Student: The target is a DJ-1/PfpI domain-containing protein from Agaricomycetes: MSTRKNVLFVFTSVDKNLLGNPSGWYLPEGAHPYYVLSPKHNITFASPKGPNPPVDSVSIDQFKDDDECVKFLGDSVAQKFLAEAKKLSDVNAKDYDAVLYVGGCITPRFPVHKRLEAEQASLNGFF

The starting design is a 72-residue minibinder: ENESERDEIRFREERERVGGTIYLRVQGYIVRTGRLYPPLEMEMSVDMEEDMEEIKRRFIRSMEEANERARR

Co-folded model of the target and the binder:
Amino acid sequence: MSTRKNVLFVFTSVDKNLLGNPSGWYLPEGAHPYYVLSPKHNITFASPKGPNPPVDSVSIDQFKDDDECVKFLGDSVAQKFLAEAKKLSDVNAKDYDAVLYVGGCITPRFPVHKRLEAEQASLNGFF
Amino acid sequence: ENESERDEIRFREERERVGGTIYLRVQGYIVRTGRLYPPLEMEMSVDMEEDMEEIKRRFIRSMEEANERARR
Repeated sequence: MSTRKNVLFVFTSVDKNLLGNPSGWYLPEGAHPYYVLSPKHNITFASPKGPNPPVDSVSIDQFKDDDECVKFLGDSVAQKFLAEAKKLSDVNAKDYDAVLYVGGCITPRFPVHKRLEAEQASLNGFF
Repeated sequence: ENESERDEIRFREERERVGGTIYLRVQGYIVRTGRLYPPLEMEMSVDMEEDMEEIKRRFIRSMEEANERARR
């Protein structure tokens, strides 16, 4: 039987990759999981820098004919979650049943948090 | 450029017990060697497997449709 779970989306805060090219979170990696999960579960958005993680503008064009991707960009609830995204240092992986990583092609799993000294332990389950 | 290898999204899947909970981990990647595409990467408790599979289906369909548009 379906049980309401706590779901964390972690969006990239990087707006340029390591080569200096524009980057950001990839639209279908956010949109499709959101519409599968949000009717059933409690959704929280976070990013390393917190509010307003940058979307990959190339993906907006690439998926302009994808109904869920277009819907996501105009979804005031989802966009408010992005605008108010928690700073990643303020979340604890133990509070969530699921973690989804929404990133561009340069977003490895929590690379920012591997450089956090004493607080790395609070991200248990993300390594 | 070798176009005989199709762009195909595949998933690496693992199970891991963390305390009393079994987690499913999925990482998507593109078969075309050396290409960086945004992976679909998720960790979920095992009782969310149906949600994970639906996400995978929608993501694959979305990527396939985008690739088809790019070929036109």

How does it sit on the target?

Tutor: Structures and binding effects alike are computed here, not measured. The binder's third strand pairs with a target strand, with backbone hydrogen bonds from E41, E43 and S45 to target Y101, V99 and D97. Its second helix lies across the neighboring helical surface, setting I55 against target P33, V36 and L37. Binder D51, R58 and R69 form salt bridges with target K40, E68 and D65.

Student: What does F59A, in that helix, do?

Tutor: It ranks better and becomes the running best. Binder F59 rests against target P28 and E29, whereas alanine makes no lasting contact. The pose shifts, so removing the ring may let the binder settle differently, but the contacts alone don't explain the gain.

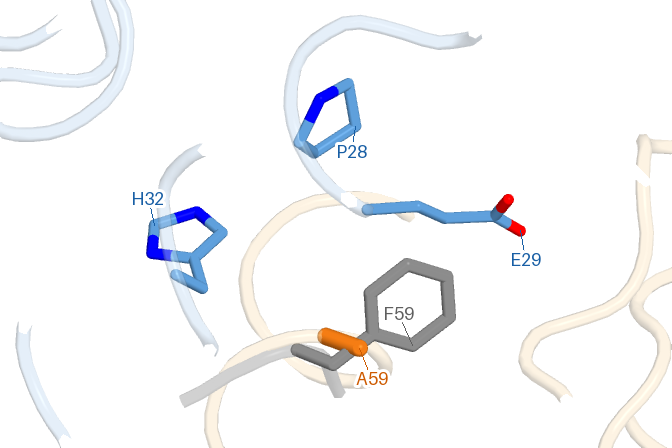
F59A beside target P28, E29 and H32, with the old side chain gray, the new one orange and target residues blue. Dashes in these pictures mark polar contacts in a single prediction; some don't hold up in repeat predictions, and the text doesn't count them.

Student: And S45E, in the binder's third strand?

Tutor: Predicted affinity is about the same, so serine stays. Glutamate keeps the backbone bond to target D97 and adds a salt bridge to target K5, but also brings its negative charge near D97. Attraction and repulsion may cancel.

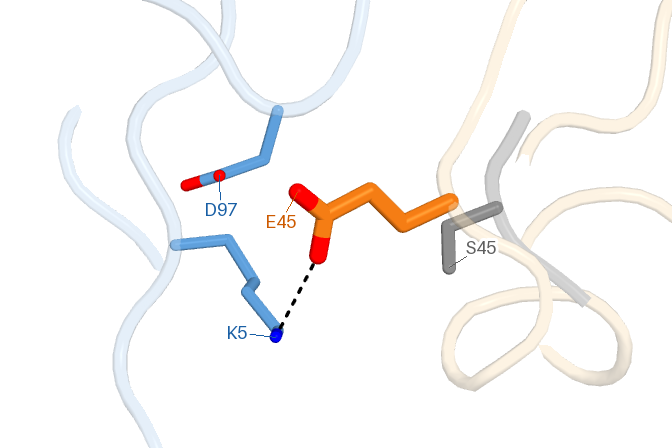
S45E with target K5 and D97.

Student: What about swapping V18T, Y37K and E54D together?

Tutor: That variant ranks far worse, and it cannot be placed reliably on the target. Beforehand, binder V18 has no persistent contact, Y37 grazes target Y26 and Q62, and E54 leans on target V36. Without a dependable pose, no single swap can be blamed.

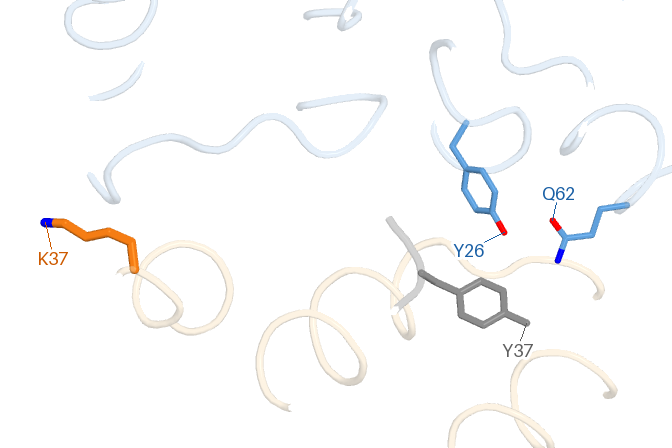
Y37K near target Y26 and Q62, with the variant laid onto the earlier pose.

Student: How does R69Q fare, near the end of the binder's second helix?

Tutor: It ranks about level and isn't kept. Arginine's salt bridge to target D65 gives way to faint contact with target Q62 and D65, suggesting that the bridge contributes little.

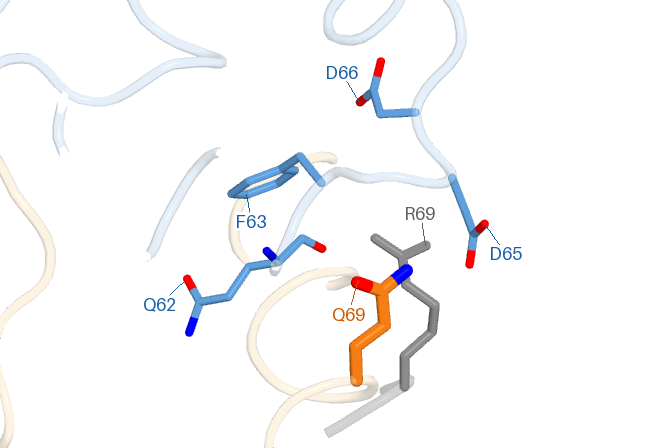
R69Q with target Q62, F63, D65 and D66.

Student: And R69H at the same position?

Tutor: Again the ranking hardly moves, and arginine stays. Histidine only brushes target D65, further evidence that the salt bridge is dispensable.

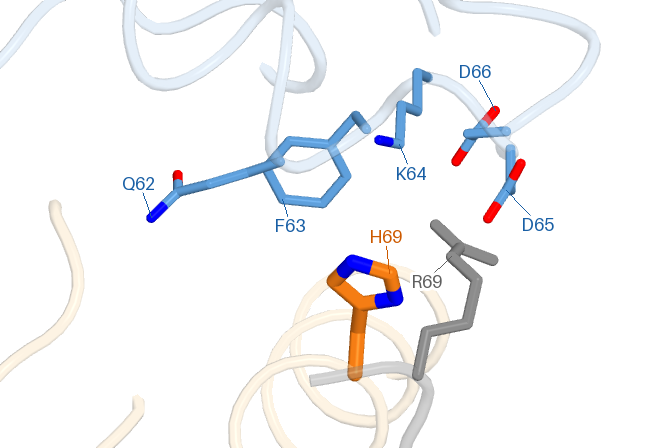
R69H beside target Q62 through D66.

Student: What happens with P38L, M42F and M48L?

Tutor: The result is a far poorer predicted binder. Binder residue 38 moves from target Y26 to E29, while F42 still meets target L100. Binder L48 keeps target K5 and H41 but misses D97 and A98, and binder M44 loses target L37 and L100. Flexible methionines may fit here better than branched or ring-shaped replacements, though the swaps aren't separated.

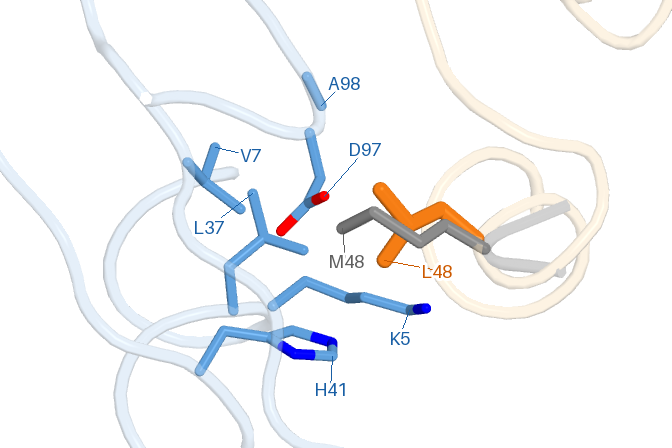
M48L among target K5, V7, L37, H41, D97 and A98.

Student: Suppose M42F comes with P38E and S62G instead?

Tutor: Predicted affinity is much lower here too. Binder residue 38 trades target Y26 for G104, and glycine removes the hydroxyl with which binder S62 hydrogen-bonds to target H32 and D66. Glycine also tends to loosen helices. Both variants replace binder P38 and M42, so those swaps remain suspects as well.

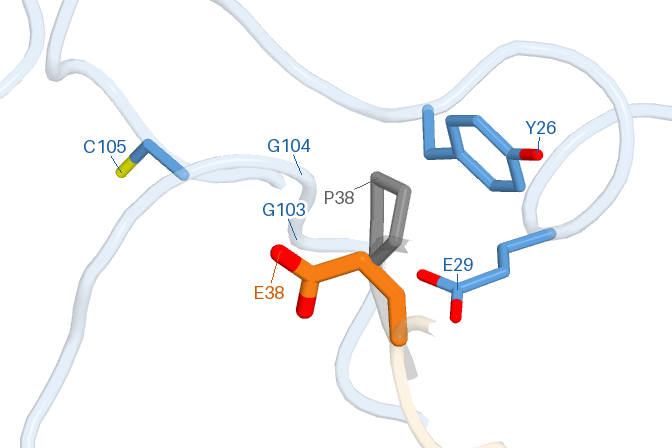
P38E with target Y26, E29 and G103 through C105.

Student: What of I30L, in the binder's second strand?

Tutor: It is computed to be favorable, and joins F59A in the running best. Neither side chain holds a contact with the target, but binder P38 gains one with target G104. A small adjustment within the binder's fold could be responsible.

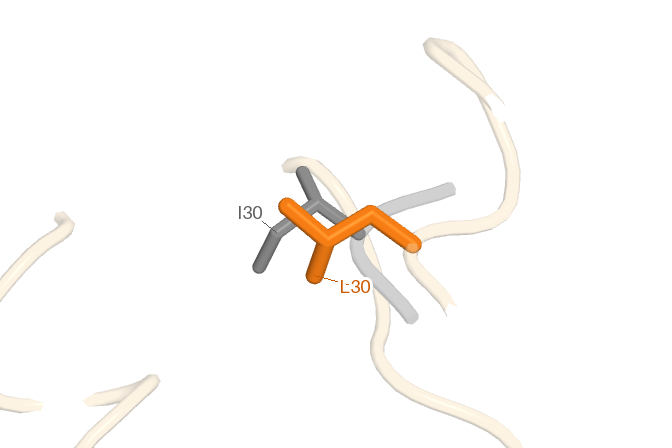
I30L, with no target residue close enough to draw.

Student: How does S45E do on this background?

Tutor: This time it ranks worse and is dropped. Glutamate meets target K5 and D97 as before, but now binder S62 loses both its hydrogen bond and its packing with target H32. That distant loss may account for the difference.

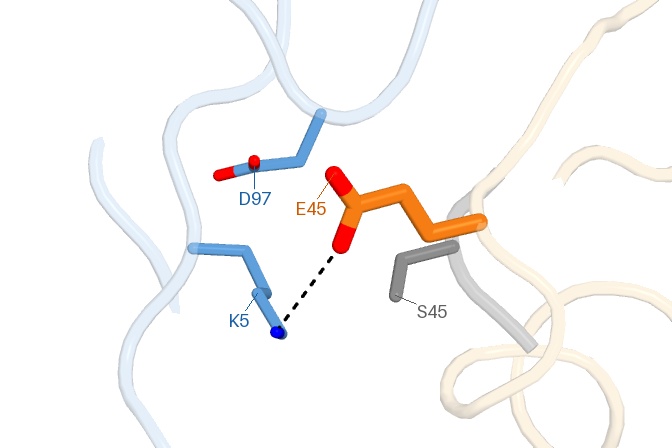
S45E next to target K5 and D97.

Student: And the combination of E43V, D51M and R58H?

Tutor: It is computed to be strongly unfavorable. Binder V43 keeps the backbone bond to target V99 but loses glutamate's hydrogen bond to target Y101. Binder M51 and H58 still lie against the target, yet the salt bridges to its K40 and E68 vanish, as does the hydrogen bond to its H41. Packing alone seems a poor substitute for these polar links.

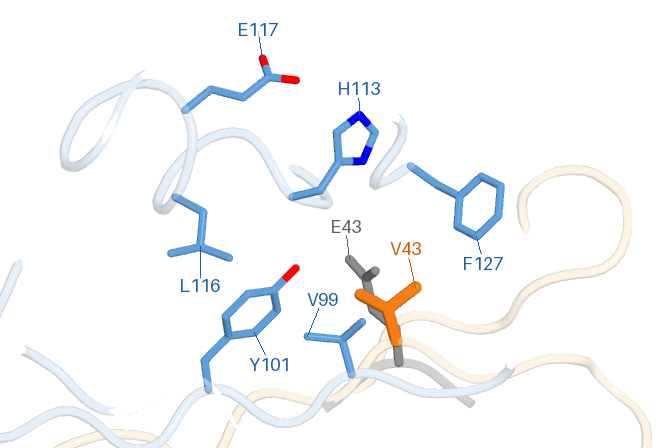
E43V with target V99, Y101, H113, L116, E117 and F127.

Student: What do G19P, I55W and R69Q give?

Tutor: A much poorer predicted binder. Tryptophan keeps target P33 and V36 but exchanges L37 for L100, and may be too bulky there. Proline makes no steady contact but could strain its binder loop. Glutamine loses the bridge to target D65, which was tolerated earlier, so suspicion falls mainly on the other two.

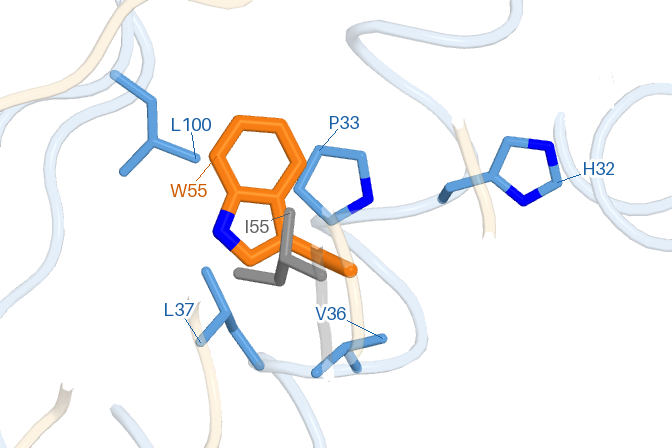
I55W among target H32, P33, V36, L37 and L100.

Student: What about E41F alone, in the pairing strand?

Tutor: It ranks far worse. Phenylalanine retains the backbone bond and packing with target Y101, and also reaches target I106 and R115. But the pose shifts, binder P38 leaves target Y26 and G104, and binder M44 leaves target L37. Accommodating the ring apparently costs more than its new contacts return.

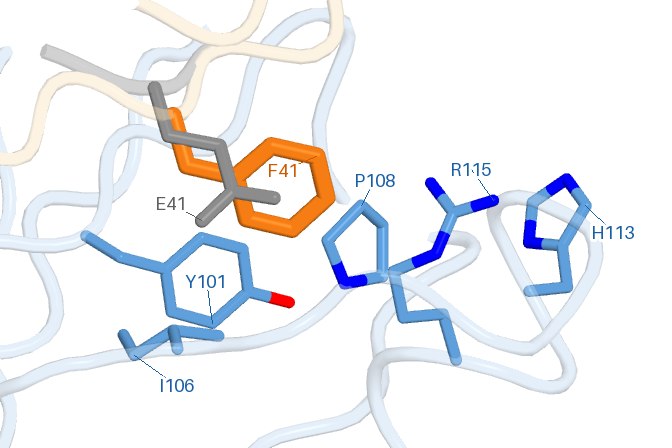
E41F with target Y101, I106, P108, H113 and R115.

Student: And E41N, together with Q27R and R69Q?

Tutor: Predicted affinity is far lower. Binder N41 still pairs with target Y101, while R27 and Q69 have no stable target partner. The binder moves, its P38 losing target Y26 and its S62 losing target H32. Glutamate at 41 may help set the pose, though this variant doesn't isolate it.

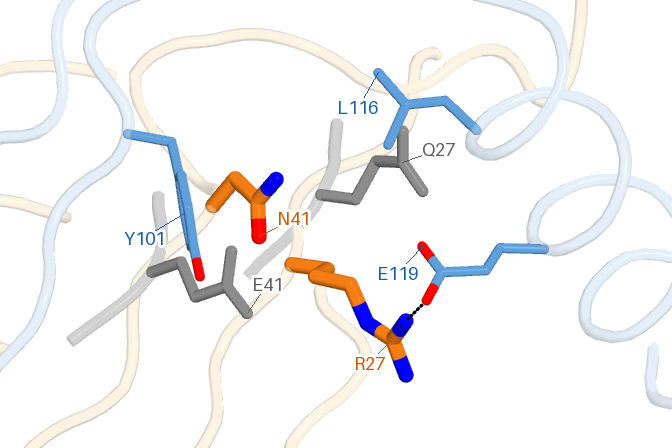
E41N and Q27R with target Y101, L116 and E119, the old binder laid onto the new pose.

Student: How about E54Q, in the binder's second helix?

Tutor: The ranking is essentially unchanged, so glutamate stays. Either side chain rests on target V36, a contact that needs no charge. In the shifted pose, binder S62 loses its hydrogen bond to target H32 while binder R58 gains one, perhaps compensating.

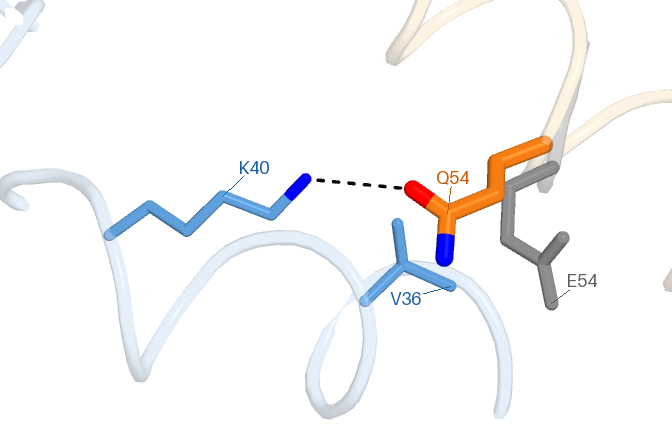
E54Q beside target V36 and K40.

Student: What does R25F do in the binder's second strand?

Tutor: It makes a far poorer predicted binder. Neither residue steadily touches the target, yet the pose changes: binder F11 picks up target L8, L88 and V91, while binder M44 loses target L37 and L100. The effect looks indirect, and its cause is unclear.

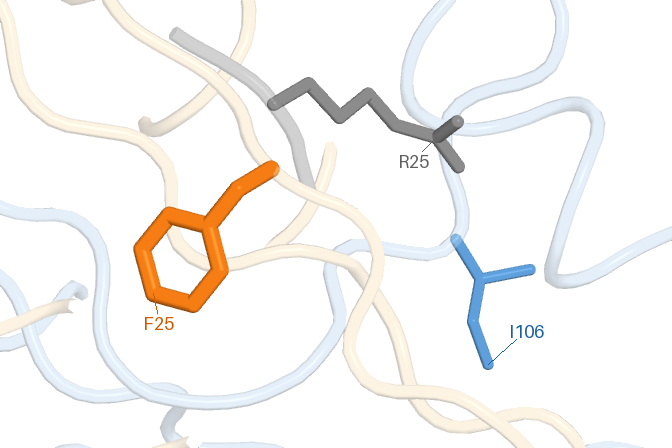
R25F with target I106.

Student: And S45E, A59F and R69M together?

Tutor: Predicted affinity is higher, and all three enter the running best. Binder F59 regains target P28 and E29, E45 bridges to target K5 despite nearby D97, and M69 only skims target D65. Binder E43 also gains target V112. Since S45E alone never helped and removing F59 once did, these swaps seem to depend on their surroundings, and none can take sole credit.

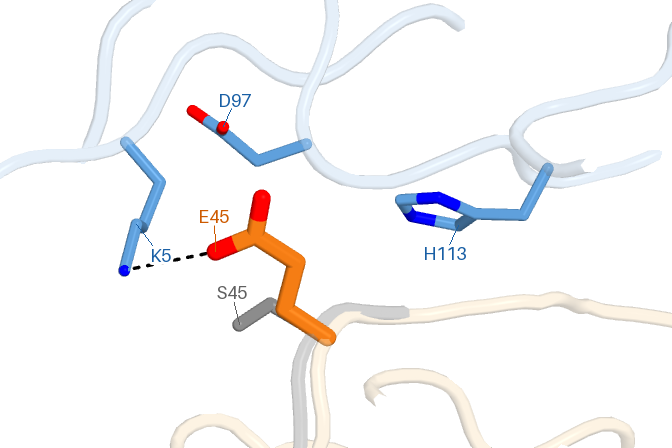
S45E with target K5, D97 and H113.

Student: What about Y23E, in the binder's second strand?

Tutor: It ranks about the same and isn't adopted. Tyrosine has no lasting target contact, whereas glutamate lies against target V112 and H113 and hydrogen-bonds to the H113 backbone. Extra contacts need not raise predicted affinity.

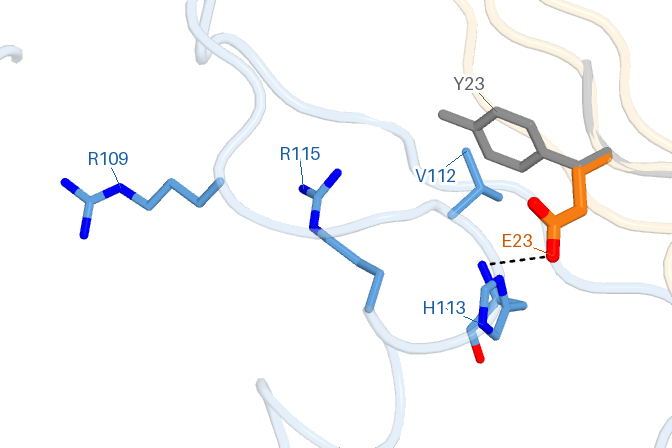
Y23E near target R109, V112, H113 and R115.

Student: Which design is best overall?

Tutor: The one carrying I30L, S45E and R69M, with F59 restored. It ranks far better than the start, and its interface is confidently predicted: ENESERDEIRFREERERVGGTIYLRVQGYLVRTGRLYPPLEMEMEVDMEEDMEEIKRRFIRSMEEANEMARR

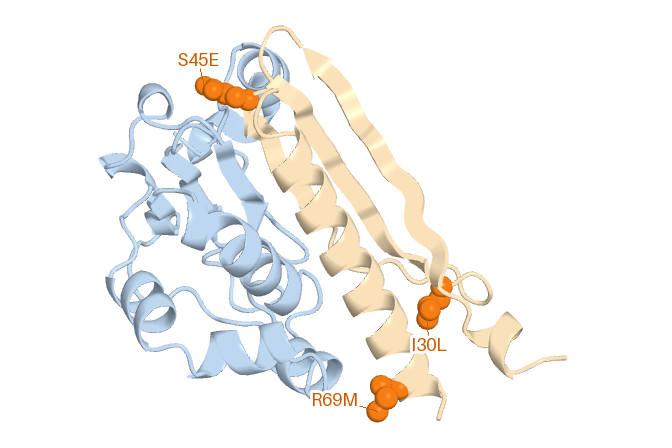
The final complex, with the target pale blue, the binder pale orange and side chains that differ from the start as orange spheres.

Student: So what does this target want from a binder?

Tutor: The predictions favor a strand whose positions 41, 43 and 45 pair with the backbone of target Y101, V99 and D97. The best design has glutamate at all three, though its value at 45 depends on context. Flexible methionines at binder 42, 44 and 48 cover the patch around target L37, A98 and L100, and proline at 38 meets target Y26 and G104. Away from the interface, leucine is preferred to isoleucine at binder 30.

Along the binder's helix, they favor a medium-sized hydrophobic residue at 55 with polar partners around it: D51 for target K40 and H41, R58 for target E68, and S62 for target H32 and D66. Much of this rests on combined swaps, so individual roles are inferred. Binder 54 and 69 can do without their charges, and 59 can be small or aromatic depending on background. The predictions argue against phenylalanine at binder 25 or 41, and against combinations that strip the helix's polar links, crowd position 55 or disturb P38 and the methionines.